The target is the protein component of ribonuclease P from Thermodesulfobacteriota, part of the enzyme that trims the 5′ leader from precursor tRNA.

Target sequence: MKKEGLSSKERLRKDEEFQAVFREGKKVWIDAILLIIYKPNDFNYRRLGIIVSKKIKKATQRNRVKRLIREFFRRNKDLFPENCDIIIIPHPNLLNFKYRDFVGVVKEKLLSLRKIETSSHDKKIDN

The starting design is a 90-residue minibinder: QLKSNKKVLRSAVAELKKLEAETKALGYEDTANAASHGTMLLDDYIDMPDALLDKAQKEDDVVYRFIGEFGLELYEEVRAEVAKIRAARQ

Co-folded model of the target and the binder:
């Protein structure tokens, strides 16, 4: 059976899980659009937590933001390390973006950061 | 600290707004964006009534205590980066 969205094991839910990422995770901010915090975990899969600012007051907008972030994550899992817990905190400015525009900006930044983290100046040669 | 020091947190937010404006005017956009996120996190914590912080609303409320601490951490990182910027411009 095929499921839409993230399975329950792919979600951060417990206070201690969020706390561990906040204390130990690396911080990445992408313009004034997203704040991303991530840390390695001991599983074979990624886990995602989304924290929506109280400045996004309407339930429909909060749900739309959560859907946009989950869709981005599901379609672009390879931009995140496979064994990581990830918290994404959208900035209210995200509401002003269409999915494609948001994806373009975030993808570019994540690819740049992944290149730095996976490479140690010629440690790994593609060819 | 974080729980009972909203005056300190409001002072930090005020400083972050000034640092955001300064760094943006000087063209240091990455630092200005970090300041904008720090302001958002600390404002969310400051504006949350204590009764709501104690309620168990899973995704939103369970993490707000940690948002304040993370906002303060980001505030200190912005301050350190601005100090480097100011020193480099002397």

The target's site centres on hydrophobic strand residues, including Trp29, Leu35, Ile37, Ile51 and Ile89. Around them lie a helix carrying Asp15, Phe18, Gln19 and Phe22, a loop bearing Ser53, Lys54 and Lys55, and the basic helical residues Lys66 and Arg70. The binder meets this surface with its second and third helices and the loop between them.

All structures and outcomes here are computed, not measured by experiment. Each round makes swaps in the template, the best binder so far.

## Round 1

The swaps are methionine 40 to glutamine and aspartate 44 to glutamate, both in helix 2. Met40 rests against target Ser53, His91 and Pro92, while Asp44 hydrogen-bonds to target Ser53 and the Lys54 backbone. With this pair, predicted binding weakens sharply. No reliable pose emerges. Lost hydrophobic packing or an overlong acid could be responsible.

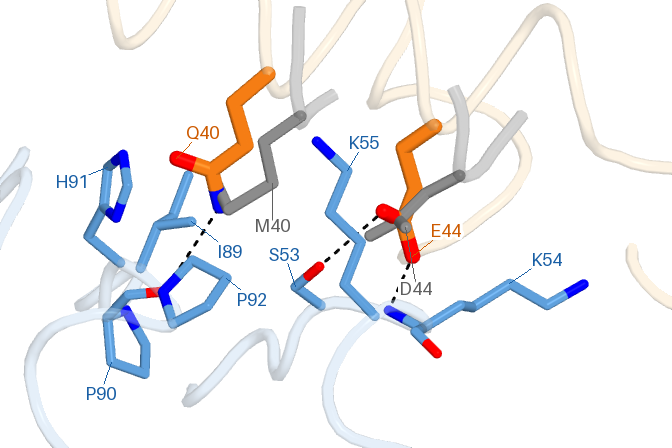
Methionine 40 to glutamine and aspartate 44 to glutamate near target Ser53, Lys54 and His91, with old side chains gray, new ones orange and target residues blue. Each close-up shows one of several predicted models, with close polar atoms joined by dashes; the discussion ignores those that don't recur across predictions.

## Round 2

Helix 3 takes glutamate 73 to glutamine and leucine 74 to valine. Glu73 forms a salt bridge with target Lys27, and Leu74 touches target Trp29. According to the prediction, the pair makes the binder better at holding the target, and it becomes the template. Gln73 only grazes target Phe22 and Lys27, Val74 keeps Trp29, and some binder loop contacts disappear. These contacts do not explain the gain.

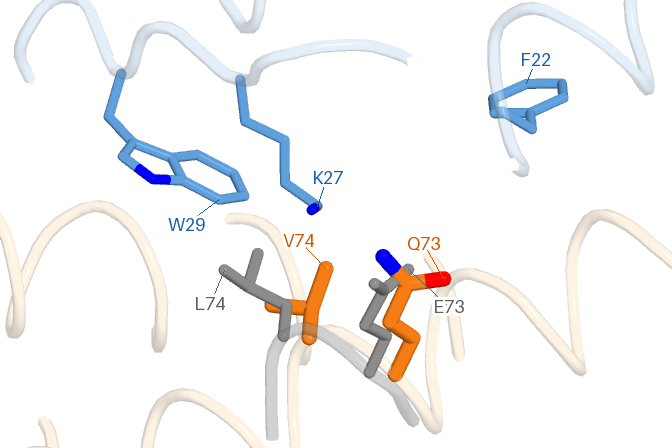
Glutamate 73 to glutamine and leucine 74 to valine near target Phe22, Lys27 and Trp29.

## Round 3

Phenylalanine 66 to leucine replaces a helix 3 ring lying against target Gln19 and Phe22. Engineered into the template, the swap loosens predicted binding. Leu66 keeps both partners and adds target Phe18, so the contacts leave the loss unexplained.

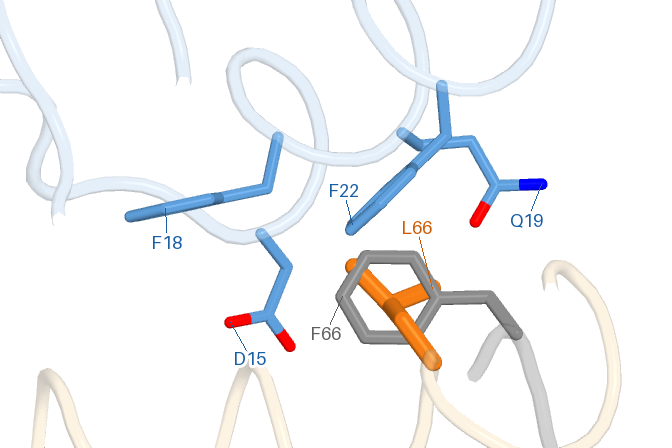
Phenylalanine 66 to leucine near target Phe18, Gln19 and Phe22.

## Round 4

This round pairs histidine 37 to threonine with phenylalanine 70 to valine. From helix 2, His37 touches target Trp29, Leu34, Leu35 and His91 and hydrogen-bonds to the Asp31 backbone. From helix 3, Phe70 covers target Phe22, Lys27, Leu35 and Ile37. The thing to know is that the pair greatly weakens the modelled interaction. The binder finds no dependable placement, perhaps because small branched side chains cannot fill the space the rings leave.

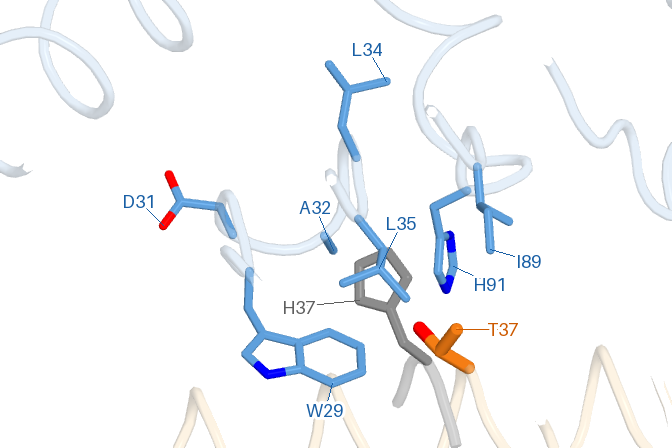
Histidine 37 to threonine near target Trp29, Leu35 and His91.

## Round 5

Next come asparagine 33 to lysine and phenylalanine 70 to tyrosine. Asn33, in helix 2, touches target Asp31, and Phe70 sits on the hydrophobic patch. Computed against the template, the outcome is strongly negative for binding. The pose is uncertain. Burying a hydroxyl may be costly, but neither swap is isolated.

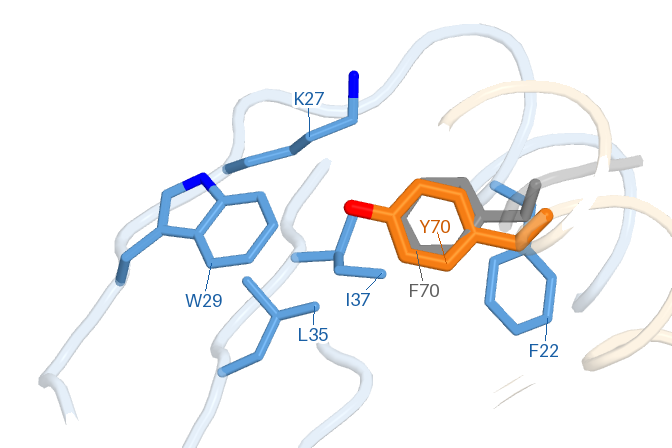
Phenylalanine 70 to tyrosine near target Phe22, Leu35 and Ile37.

## Round 6

Aspartate 44 to tyrosine accompanies phenylalanine 70 to tyrosine, altering the contacts with the target's Ser53 loop and hydrophobic patch respectively. Flagging this pair: probably much looser than the template, by prediction. Again no trustworthy pose forms. Tyr70 is shared with round 5, which casts suspicion on it without settling the matter.

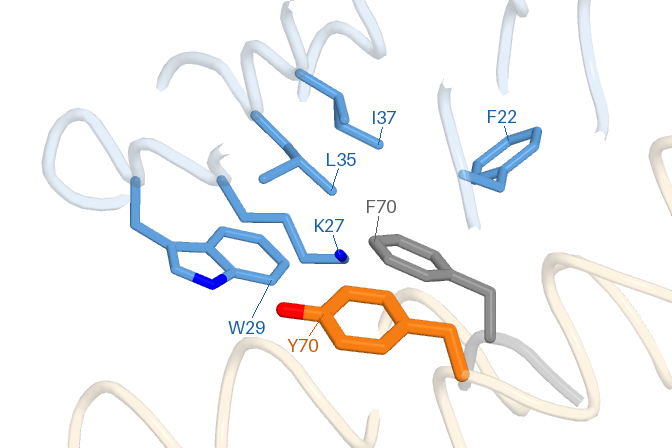
Phenylalanine 70 to tyrosine beside target Phe22, Lys27, Leu35 and Ile37.

## Round 7

Asparagine 33 to valine changes only the residue touching target Asp31. With this swap, predicted binding weakens. Val33 retains Asp31 and also reaches target Trp29. A polar amide may suit this acidic edge better, and valine is generally a poor helix former.

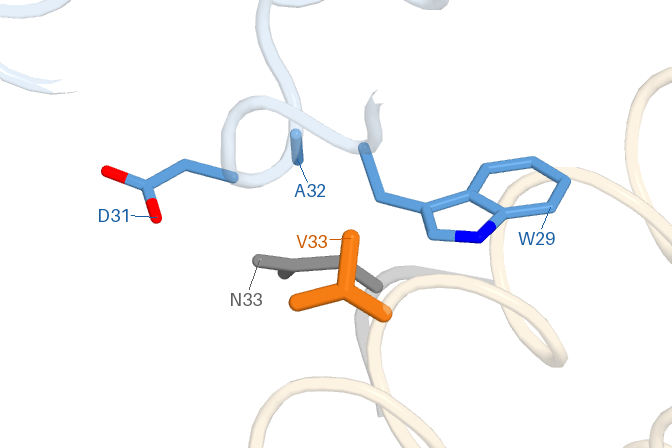
Asparagine 33 to valine near target Trp29, Asp31 and Ala32.

## Round 8

The swaps are aspartate 44 to tyrosine and, in helix 3, tyrosine 64 to tryptophan. Both old residues hydrogen-bond to target Lys54, Asp44 through that residue's backbone. According to the prediction, the pair makes the binder far worse at holding the target. No clear pose results; the larger rings may crowd the target loop.

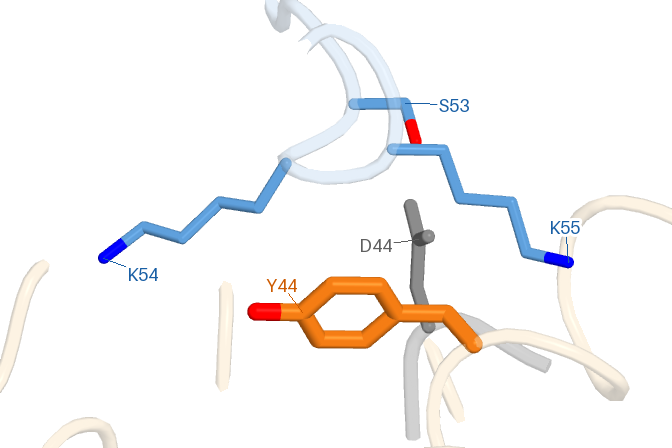
Aspartate 44 to tyrosine near target Ser53, Lys54 and Lys55.

## Round 9

Helix 2 takes asparagine 33 to leucine and aspartate 43 to methionine. Asn33 touches target Asp31, and Asp43 forms a salt bridge with target Lys55. Built into the template, these swaps loosen modelled binding. Leu33 adds target Trp29, Met43 scarcely reaches Lys55, and binder Ser36 loses its hydrogen bond to target His91. The polar losses may outweigh new bonds made by binder Tyr64 and Arg65.

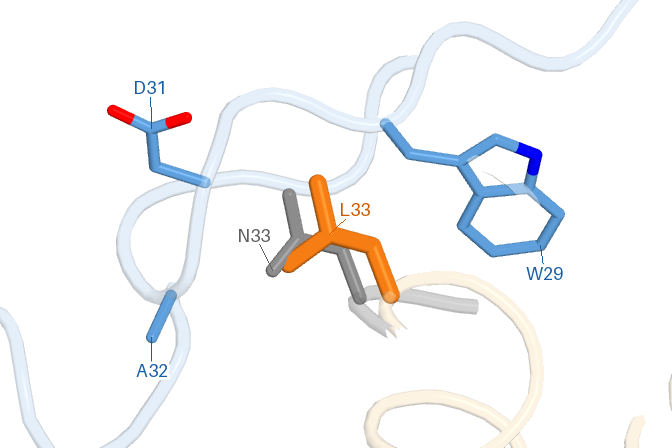
Asparagine 33 to leucine near target Trp29, Asp31 and Ala32.

## Round 10

Aspartate 44 to glycine joins isoleucine 67 to valine. Asp44 bonds to the target's Ser53 loop, and Ile67, in helix 3, leans on target Ile51. The point to note is that the pair leaves the predicted interaction about the same, so the template stays. Gly44 just brushes the loop, Val67 keeps Ile51, and binder Met40 gains target Ile89 while binder Asp43 loses its salt bridge. Asp44's bonds appear dispensable here, so any earlier trouble at this position may reflect bulk.

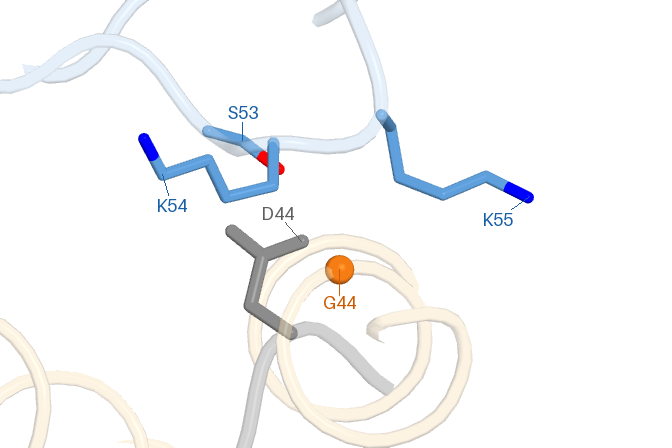
Aspartate 44 to glycine near target Ser53, Lys54 and Lys55.

## Round 11

Helix 3 takes tyrosine 64 to phenylalanine and glutamate 77 to alanine. Tyr64 hydrogen-bonds to target Lys54, and Glu77 pairs with target Lys27. Computed against the template, the result is negative for binding. Phe64 still touches Lys54 without the hydrogen bond, and Ala77 makes no lasting contact. Either polar loss could matter.

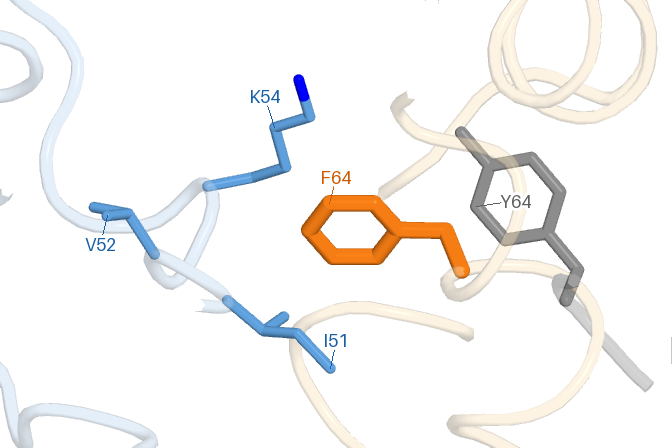
Tyrosine 64 to phenylalanine near target Ile51, Val52 and Lys54.

## Round 12

The swaps are aspartate 61 to glycine, in the binder loop, and valine 74 to leucine, restoring the starting residue. Asp61 has no steady partner, while Val74 touches target Trp29. Flagging this pair: probably tighter in the model, and now the template. Gly61 skims target Arg13 and Asp15, and Leu74 spans target Lys27 and Trp29. Binder Asp30 and Asn33 also settle against Trp29, with Asn33 bonding to the target's Asp31 backbone. Loop flexibility or leucine's reach may be responsible.

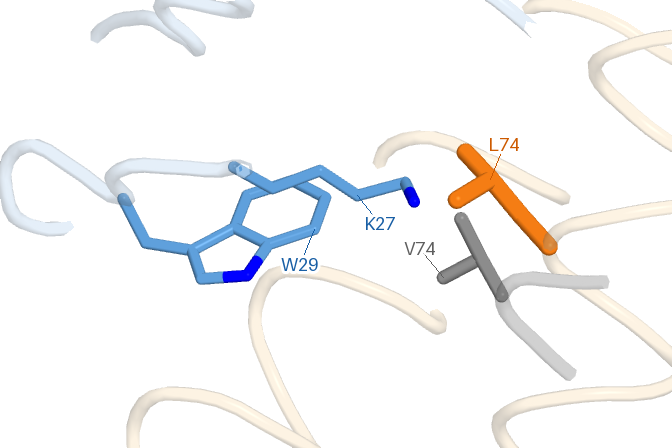
Valine 74 to leucine near target Lys27 and Trp29.

## Round 13

Asparagine 33 to threonine comes with lysine 55 to aspartate in the binder's own loop. Asn33 holds target Trp29 and the Asp31 backbone; binder Lys55 has no persistent contact. With these swaps, predicted binding weakens greatly. Thr33 keeps Trp29 but drops the hydrogen bond, Asp55 stays unengaged, and binder Glu69 gains a salt bridge to target Arg23. The lost bond is a plausible cause, though the charge reversal may contribute.

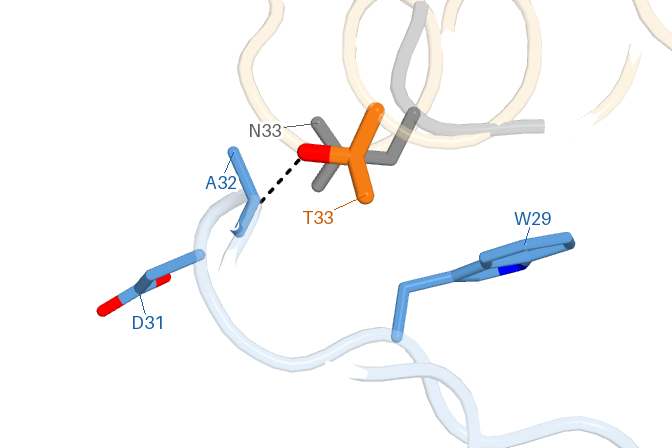
Asparagine 33 to threonine near target Trp29, Asp31 and Ala32.

## Round 14

Aspartate 60 to tryptophan replaces a binder loop residue salt-bridged to target Lys66. According to the prediction, it makes the binder much worse at holding the target. Trp60 finds no stable partner, and binder His37 loses target Leu34. The missing charge pair probably matters.

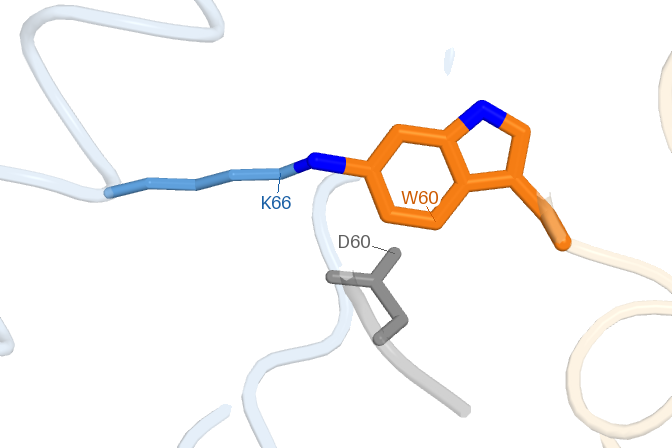
Aspartate 60 to tryptophan near target Lys66, with the old binder laid onto the new pose.

## Round 15

Aspartate 60 to leucine changes the same partner of target Lys66. Engineered into the template, it loosens predicted binding, though less than tryptophan does. Leu60 also lacks steady contact. Both results suggest that the acid is useful, with tryptophan's bulk perhaps an added cost.

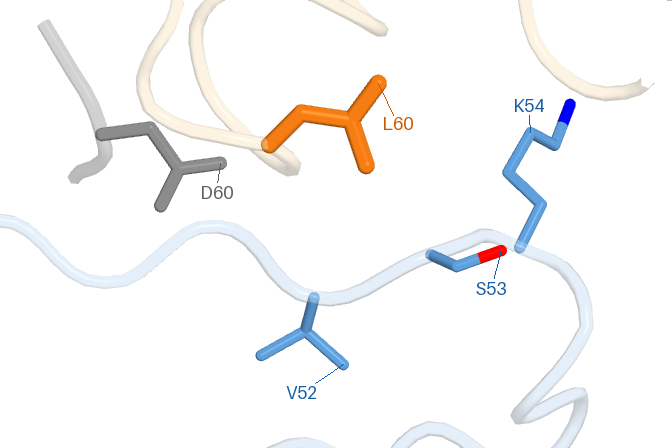
Aspartate 60 to leucine near target Val52, Ser53 and Lys54, with the old binder laid onto the new pose.

## Round 16

Phenylalanine 66 to serine replaces a ring now resting on target Asp15 and Gln19. The thing to know about this swap is that it greatly strengthens the predicted interaction, and it is carried forward. Ser66 hydrogen-bonds to both residues, while binder Asp60 gains contact with target Phe18 and a salt bridge to target Arg70. A small hydroxyl probably suits this polar face, offering bonds that neither phenylalanine nor leucine can make.

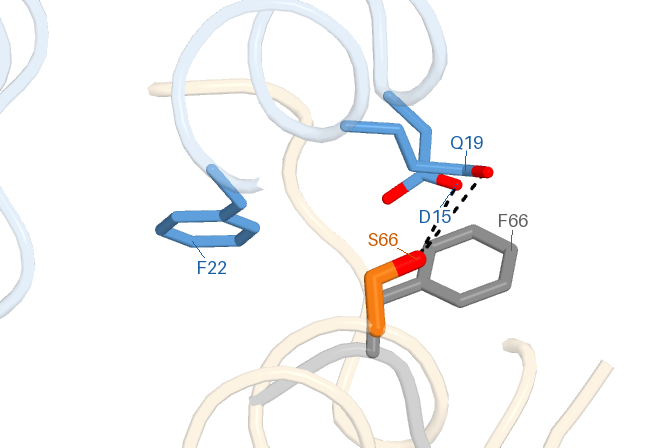
Phenylalanine 66 to serine near target Asp15, Gln19 and Phe22.

## What the target wants

The round 16 design is the best overall, predicted to bind far better than the start. It differs by aspartate 61 to glycine, phenylalanine 66 to serine and glutamate 73 to glutamine.

Final sequence: QLKSNKKVLRSAVAELKKLEAETKALGYEDTANAASHGTMLLDDYIDMPDALLDKAQKEDGVVYRSIGEFGLQLYEEVRAEVAKIRAARQ

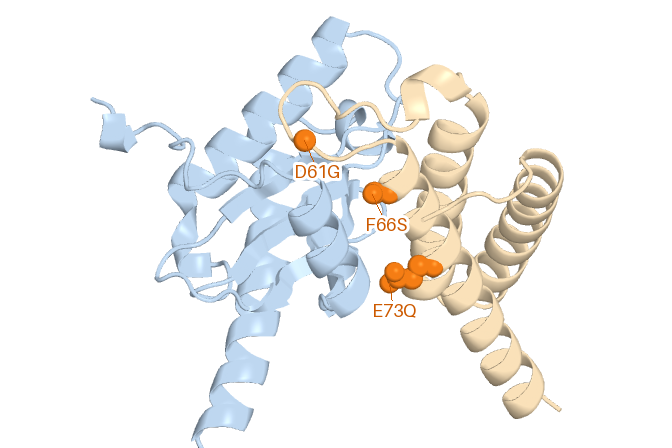
The final complex, with the target pale blue, the binder pale orange and side chains that differ from the start as orange spheres.

The predictions favor a packed centre with a polar rim. Binder His37 and Phe70 cover the target's hydrophobic strands around Leu35 and Ile89, and binder Leu74 lies against target Trp29. Both rings look worth keeping, although they are changed only in paired swaps.

At the rim, single swaps support asparagine at binder position 33 beside target Asp31, an acid at 60 facing target Lys66 and Arg70, and a small hydrogen-bonding residue at 66 for target Asp15 and Gln19. Paired swaps give weaker support to acids at binder positions 43 and 77, opposite target Lys55 and Lys27.

The predictions disfavor hydrophobic replacements at binder positions 33 and 60, leucine at 66 and, less certainly, extra bulk at 44 or tyrosine at 70.